The target is ferredoxin, a small iron-sulfur protein that carries electrons. The site addressed here spans loops and adjoining helices, where exposed nonpolar side chains and backbone groups lie beside several glutamates.

Target sequence: MSAEEVVVSVDTARCVGTGLCAATAPADLELGPDGRARPRRARSTEVGELTEAAELCPMEAIAVHRAATGEQIAPLW

The starting design is an 84-residue minibinder: SRMRMLIAQLANAKSSREARRLMRQFTAEWRRNYIDHPSSGSSAEIKRMARNLELIQLEMLEDLKTSPAAAARTAARKLLDLIN

Predicted starting complex, target first:
């Protein structure tokens, strides 16, 4: 069974800069030099960590989409 | 209120998985109350609350590694302070 690839995106205007997302999904997210979250890589199979990062973000700065279709899979409020 | 009910459930969580699930549910409910149906608070106040919520989440995630029940109880207390 092949792992599903996803793409994470970050809206830096919404990001409050605590490092929460990098702590939640460290393989895919980091704090950049401006103190805001940014993706470490273009694609990921770490769907669980990225979904949690997106769902924990109170400002909804993080979105996760299926690489193949572009369908947003987190957050889904 | 549903936020207070979720806080009470979080205070009684016994596992890391349960505590994280309840925190995600609380965060969704927080957004429903402050983003989707804005209170009398300003945009700056809402962003300040969001930052404080993220700090509570960070502490809980770290503490869950060693003491899930205590981490969840502490996070619940701090969430009550956040919304009071």
């Amino acid at each position: 069974m092949s792992a599903e690839e996803v793409v994470v995106s970050v809206d830096t205007a919404r990001c409050v800069g605590t490092g929460l997302c990098a702590a939640t999904a460290p393989a895919d997210l980091e704090l950049g030099p401006d103190g805001r979250a940014r993706p470490r890589r273009a694609r990921s199979t770490e769907v669980g960590e990225l979904t949690e990062a997106a769902e924990l973000c109170p400002m909804e700065a993080i979105a996760v989409h299926r690489a193949a279709t572009g369908e947003q899979i987190a957050p889904l409020w | 209120s549903r936020m207070r009910m979720l806080i009470a459930q979080l205070a009684n969580a016994k596992s890391s998985r349960e505590a994280r699930r309840l925190m995600r549910q609380f965060t969704a409910e927080w957004r429903r109350n402050y983003i989707d149906h804005p209170s009398s608070g300003s945009s700056a106040e809402i962003k300040r609350m969001a930052r404080n919520l993220e700090l509570i989440q960070l502490e809980m995630l770290e503490d869950l590694k060693t003491s899930p029940a205590a981490a969840a109880r502490t996070a619940a207390r701090k969430l009550l302070d956040l919304i009071n």

The binder's second helix lies along target residues E52, E55, L56, P58 and E60, while its third helix reaches from L56, P58 and M59 to the target segment between V16 and L20. None of these binders was made or tested, and all structures and binding effects are computed predictions. Each design is built from the best design so far and compared with it.

## M23R

It seems from the prediction that the M23R variant binds far less strongly than the starting design. Binder M23, on helix 2, rests against target L56. The variant has no reliable modelled pose, but a charged group is plausibly a poor partner for this leucine.

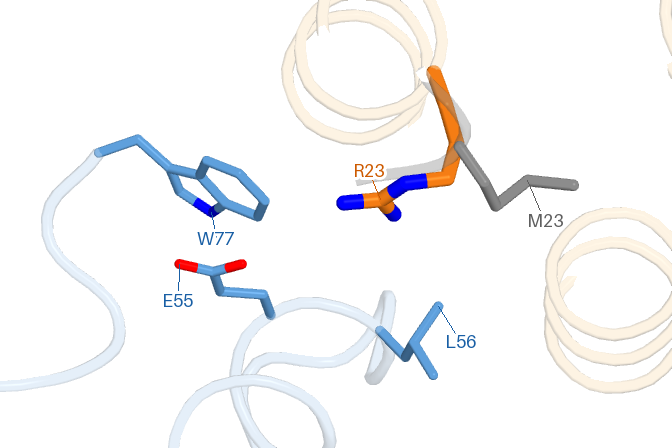
M23R is shown near target E55, L56 and W77, with the old side chain in gray, the new one in orange and target residues in blue. These views use one predicted model apiece and draw its polar contacts as dashes; a bond that most other predictions lack is treated as absent in the text.

## R51K and Q57R

R51K with Q57R is predicted to reduce affinity sharply. On helix 3, binder R51 hydrogen bonds to the backbone of target V16, and binder Q57 to that of target L56. Both bonds may depend on side-chain length and shape, but the variant cannot be placed with confidence, and neither change can be blamed alone.

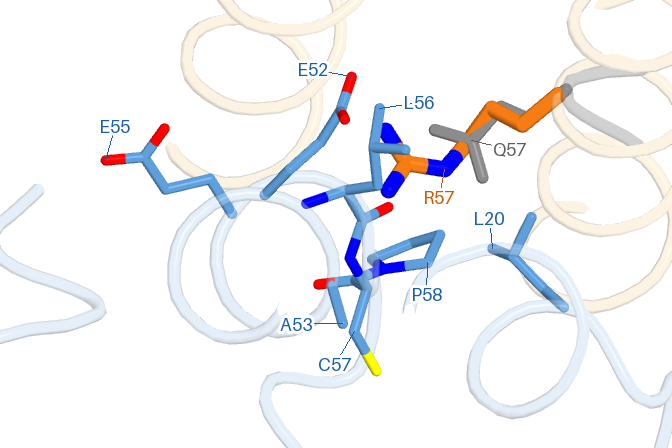
Q57R is overlaid on the earlier design's pose, near target L20, L56 and P58.

## L58V

The computed affinity of the L58V variant comes out behind that of the start. Binder L58, on helix 3, covers target T18, G19 and L20. The shorter valine no longer reaches G19, and binder R51 loses contact with T18, suggesting a looser fit along this loop.

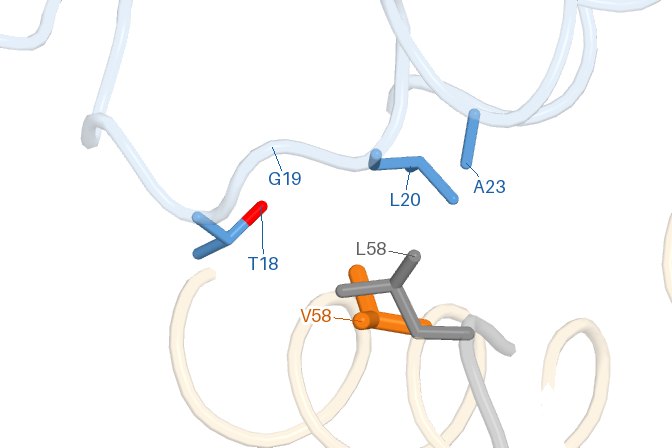
L58V is shown with target T18, G19, L20 and A23.

## E54Q

As a result of E54Q, predicted affinity falls. Binder E54, on helix 3, sits among target V16, T18, L20 and P58 and hydrogen bonds to T18. Glutamine keeps all these contacts, so they do not explain the loss, although a carboxylate may accept the bond more strongly than an amide.

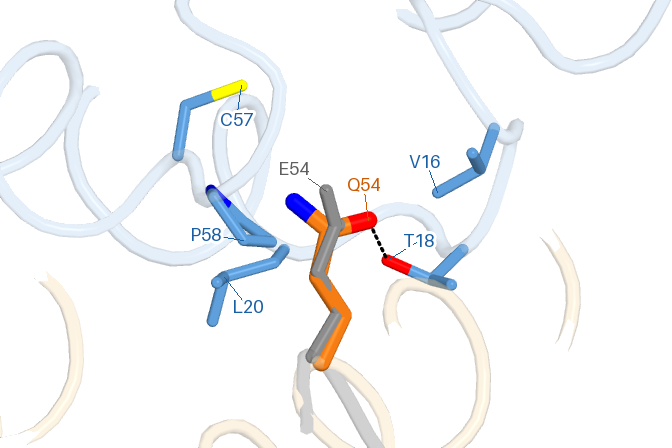
E54Q is shown with target V16, T18, L20 and P58.

## L58F

For L58F, the prediction is brief: likely no change in binding. The ring keeps target G19 and L20 and exchanges T18 for A23. Elsewhere, binder T27 leaves target P58 and binder D36 approaches the like-charged target E60. Gains and losses may cancel, and the change is not kept.

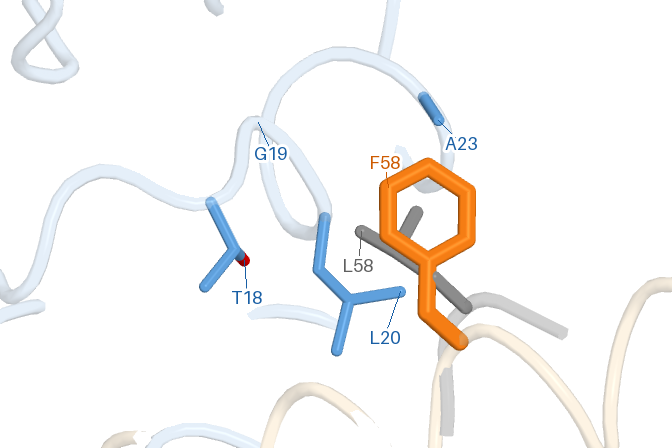
L58F is shown beside target T18, G19, L20 and A23.

## L61E

Once L61E is made, the binder is expected to hold the target far more loosely. Binder L61, on helix 3, only grazes target L20, T24 and L56. No dependable pose emerges for the variant, but the cost may come from placing a charge beside this largely nonpolar surface.

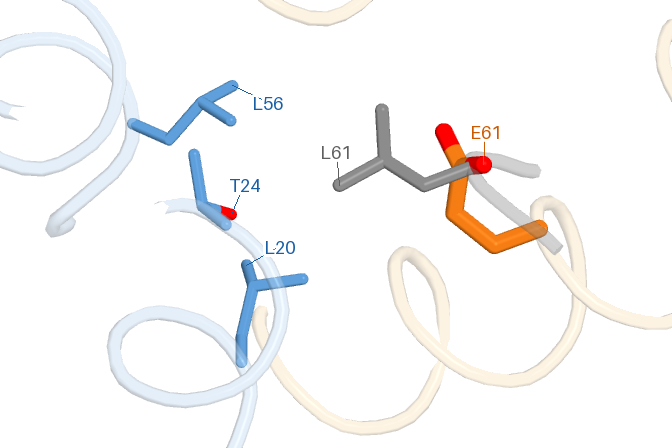
L61E is shown with target L20, T24 and L56.

## T27H

The T27H variant appears, as modelled, to bind much less strongly than the start. Binder T27, on helix 2, fits against target L56 and P58. Histidine may be too bulky or too polar for that space, though there is no trustworthy pose to confirm it.

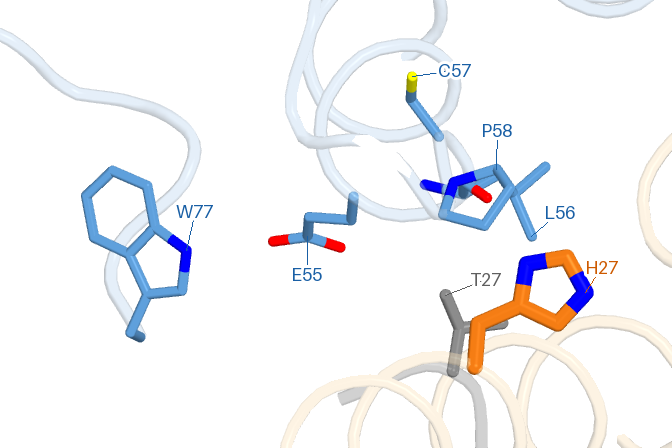
T27H is shown near target L56, P58 and W77.

## R51L and L58T

Together, R51L and L58T are predicted to reduce affinity. Binder L51 touches target T18 but cannot make arginine's hydrogen bond to the V16 backbone, and binder T58 scarcely reaches target L20. Binder L55 also loses target T18, and binder T27 loses target P58. The interface seems to loosen, with the share of each change unresolved.

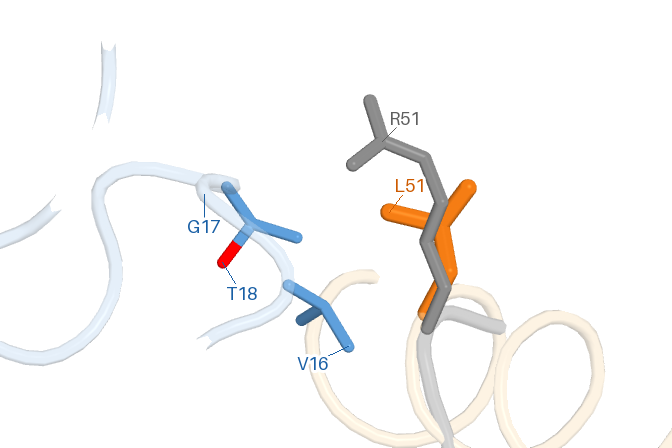
R51L is shown with target V16, G17 and T18.

## E54D

Set against the start, the E54D variant comes out behind in predicted affinity. Aspartate retains glutamate's contacts, including the hydrogen bond to target T18, but binder T27 loses target P58. The shorter side chain may shift the binder. Taken with E54Q, this suggests that both reach and charge matter.

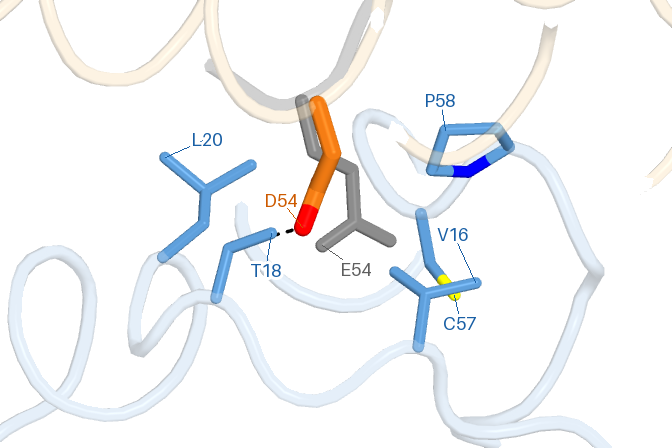
E54D is shown among target V16, T18, L20 and P58.

## A28I and L61F

With A28I and L61F, affinity is expected to drop. On helix 2, binder I28 reaches target W77, where alanine has no steady contact, and binder F61 settles against target L56. However, binder T27 loses target P58 and binder D36 nears target E60. Those shifts also accompany the neutral L58F, so the contacts leave the decline unexplained.

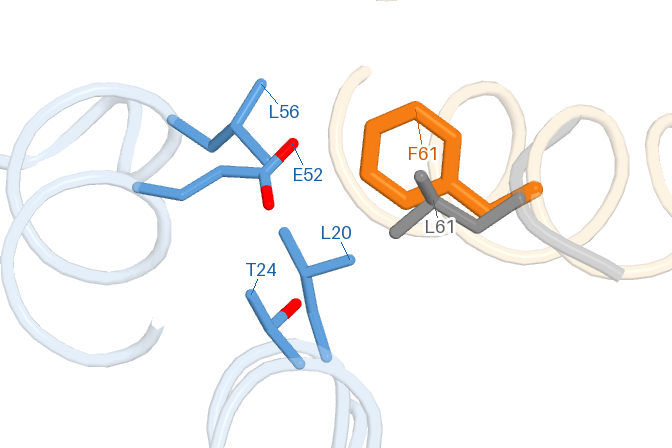
L61F is shown with target L20, T24, E52 and L56.

## R20D and E54K

In short, R20D with E54K is predicted to bind far worse. Both changes reverse a charge. On helix 2, aspartate replaces an arginine that forms a salt bridge with target E52, while on helix 3 lysine cannot accept a hydrogen bond from target T18. Either could be responsible, and the variant's pose is uncertain.

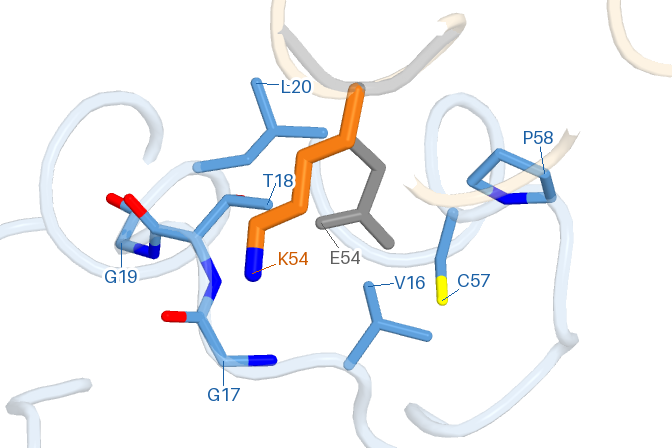
E54K is overlaid on the earlier design's pose, near target V16, T18, L20 and P58.

## K47R

Once K47R is made, the binder is predicted to grip the target more tightly than the start does. On helix 3, lysine simply leans on target V16, whereas arginine hydrogen bonds to the backbone of target A13 and C15 and touches M59. Its guanidinium group can serve several carbonyls at once, which apparently outweighs the like charges now nearby (binder R47 with target R36, binder D36 with target E60). This becomes the best design so far.

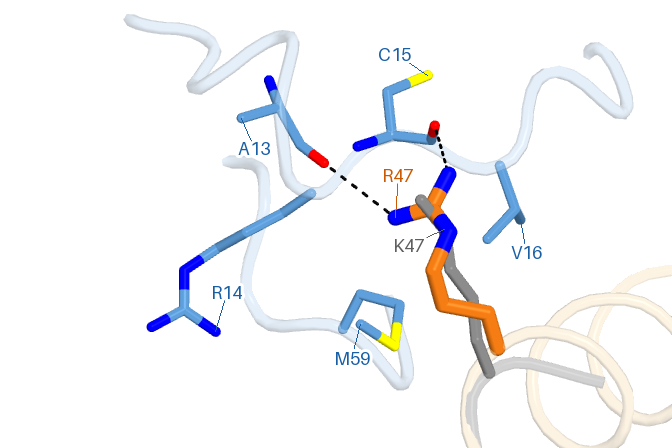
K47R is shown with target A13, C15, V16 and M59.

## R20H

The R20H variant seems, by computation, to bind less strongly than the K47R design. Histidine hydrogen bonds to target E52, but the salt bridge is gone. A shorter, mostly neutral side chain probably complements this glutamate less well.

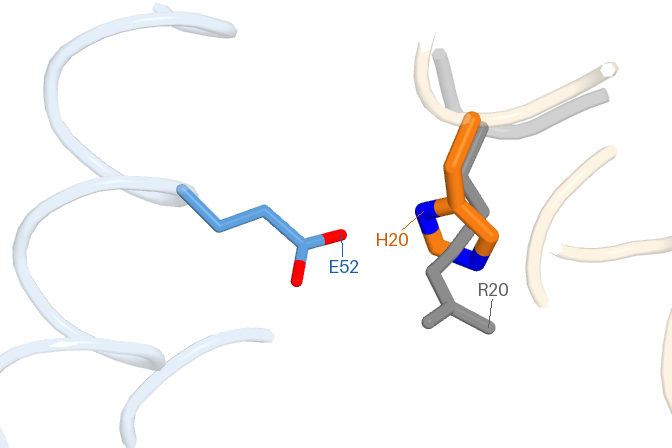
R20H is shown opposite target E52.

## W30F and I46K

Compared with the best design so far, W30F with I46K is predicted to enhance affinity. On helix 2, phenylalanine keeps tryptophan's contact with target P58. On helix 3, lysine just brushes target M59, where isoleucine has no lasting contact. Binder R47 gains target V16, and binder L58 loses target T18. Binder R31 gains target W77 while giving up a backbone hydrogen bond to E55 and close packing with E60. This comparison cannot separate the changes, and both are carried forward.

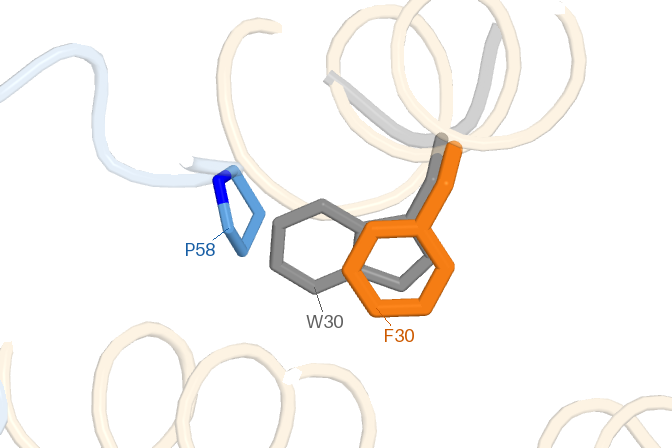
W30F is shown against target P58.

## T27V

The modelled affinity of the T27V variant comes out ahead of the best design so far. Valine keeps threonine's contacts with target L56 and P58 and adds W77. Binder R31 gains a hydrogen bond to the target P58 backbone, binder L58 regains target T18, and binder D36 moves clear of target E60. Replacing a hydroxyl with a methyl probably suits this nonpolar patch without crowding it. The change is kept.

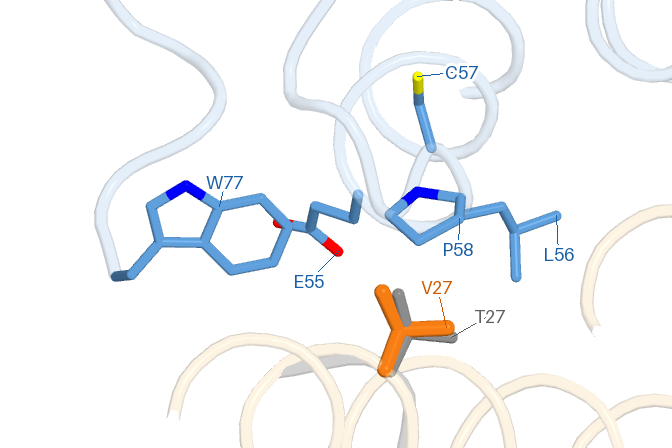
T27V is shown with target L56, P58 and W77.

## K46I

As a result of K46I, a great deal of predicted affinity is lost. The faint contact with target M59 disappears, and binder I35 moves from target M59 to P58, which hardly accounts for so large an effect. This reversal does isolate binder K46 as important in the present background, perhaps because its charge suits an acidic target. Lysine stays.

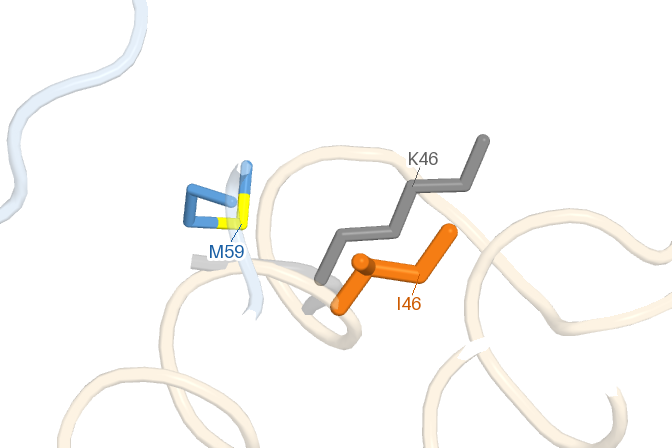
K46I is shown near target M59.

## E54W and L58M

The forecast for E54W with L58M is much worse binding. Tryptophan removes the carboxylate that bonds to target T18 and adds considerable bulk, while methionine replaces a leucine lying on target T18 and L20. Crowding is plausible, but no convincing pose is obtained and the effects cannot be separated.

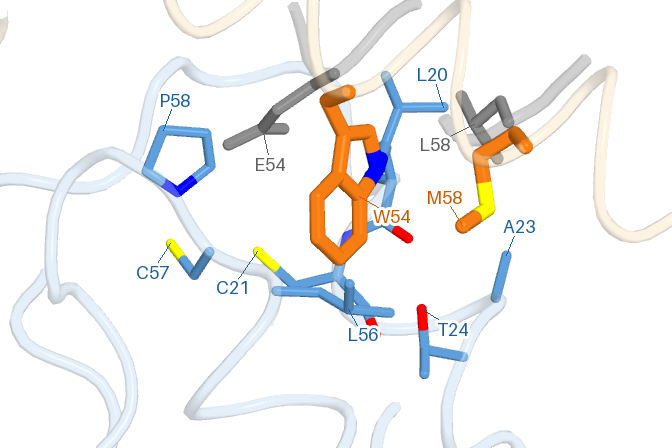
E54W and L58M are shown with target L20, A23, L56 and P58.

## D36H

With D36H in place, the binder is expected to hold the target more loosely than the best design so far. Binder D36, on helix 2, has no stable contact, whereas histidine hydrogen bonds to target E60 and touches W77. However, binder V27 and R31 both lose W77, and R31 shifts its backbone bonding from target P58 to E55 and C57. The new contacts may displace more useful ones.

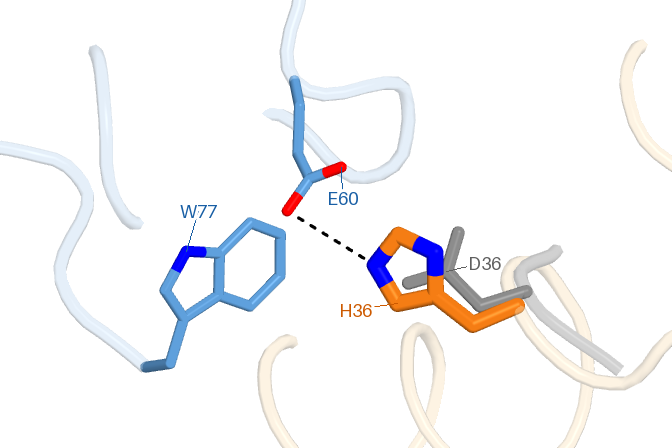
D36H is shown with target E60 and W77.

## The interface as a whole

The best design overall carries T27V, W30F, I46K and K47R, and is predicted to bind far better than the start, with a confidently modelled interface.

Its sequence is: SRMRMLIAQLANAKSSREARRLMRQFVAEFRRNYIDHPSSGSSAEKRRMARNLELIQLEMLEDLKTSPAAAARTAARKLLDLIN

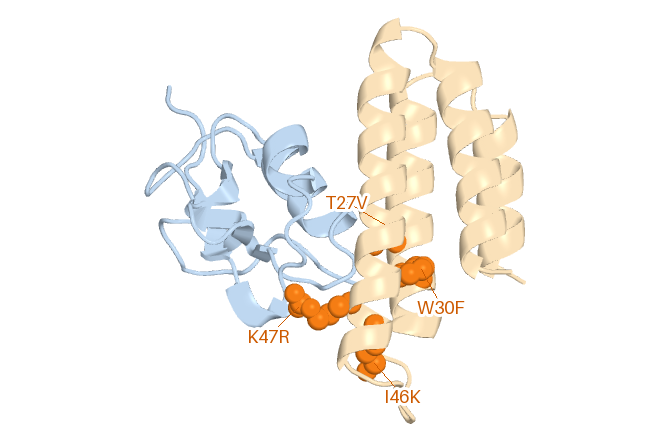
The whole final complex shows the target in pale blue and the binder in pale orange, with side chains that differ from the start as orange spheres.

The predictions favor a nonpolar center over target L56, P58 and W77, supplied by binder M23, a compact valine at 27 and an aromatic ring at 30. Around it, binder R20, R24 and R31 form salt bridges with target E52, E55 and E60, and arginine outperforms histidine at 20.

On helix 3, they favor side chains that bond to the target's backbone, as R47, R51 and Q57 do, although only position 47 is varied alone. Binder position 54 does best with glutamate, position 58 with a hydrophobic residue as large as leucine or phenylalanine, and position 46 with lysine despite its slight contact.

They disfavor arginine at binder position 23 and glutamate at 61, both charges beside nonpolar surface, along with histidine at 27 and shorter side chains at 54 or 58. Added contacts at the edge, as with binder H36, need not raise predicted affinity when existing ones are lost in exchange.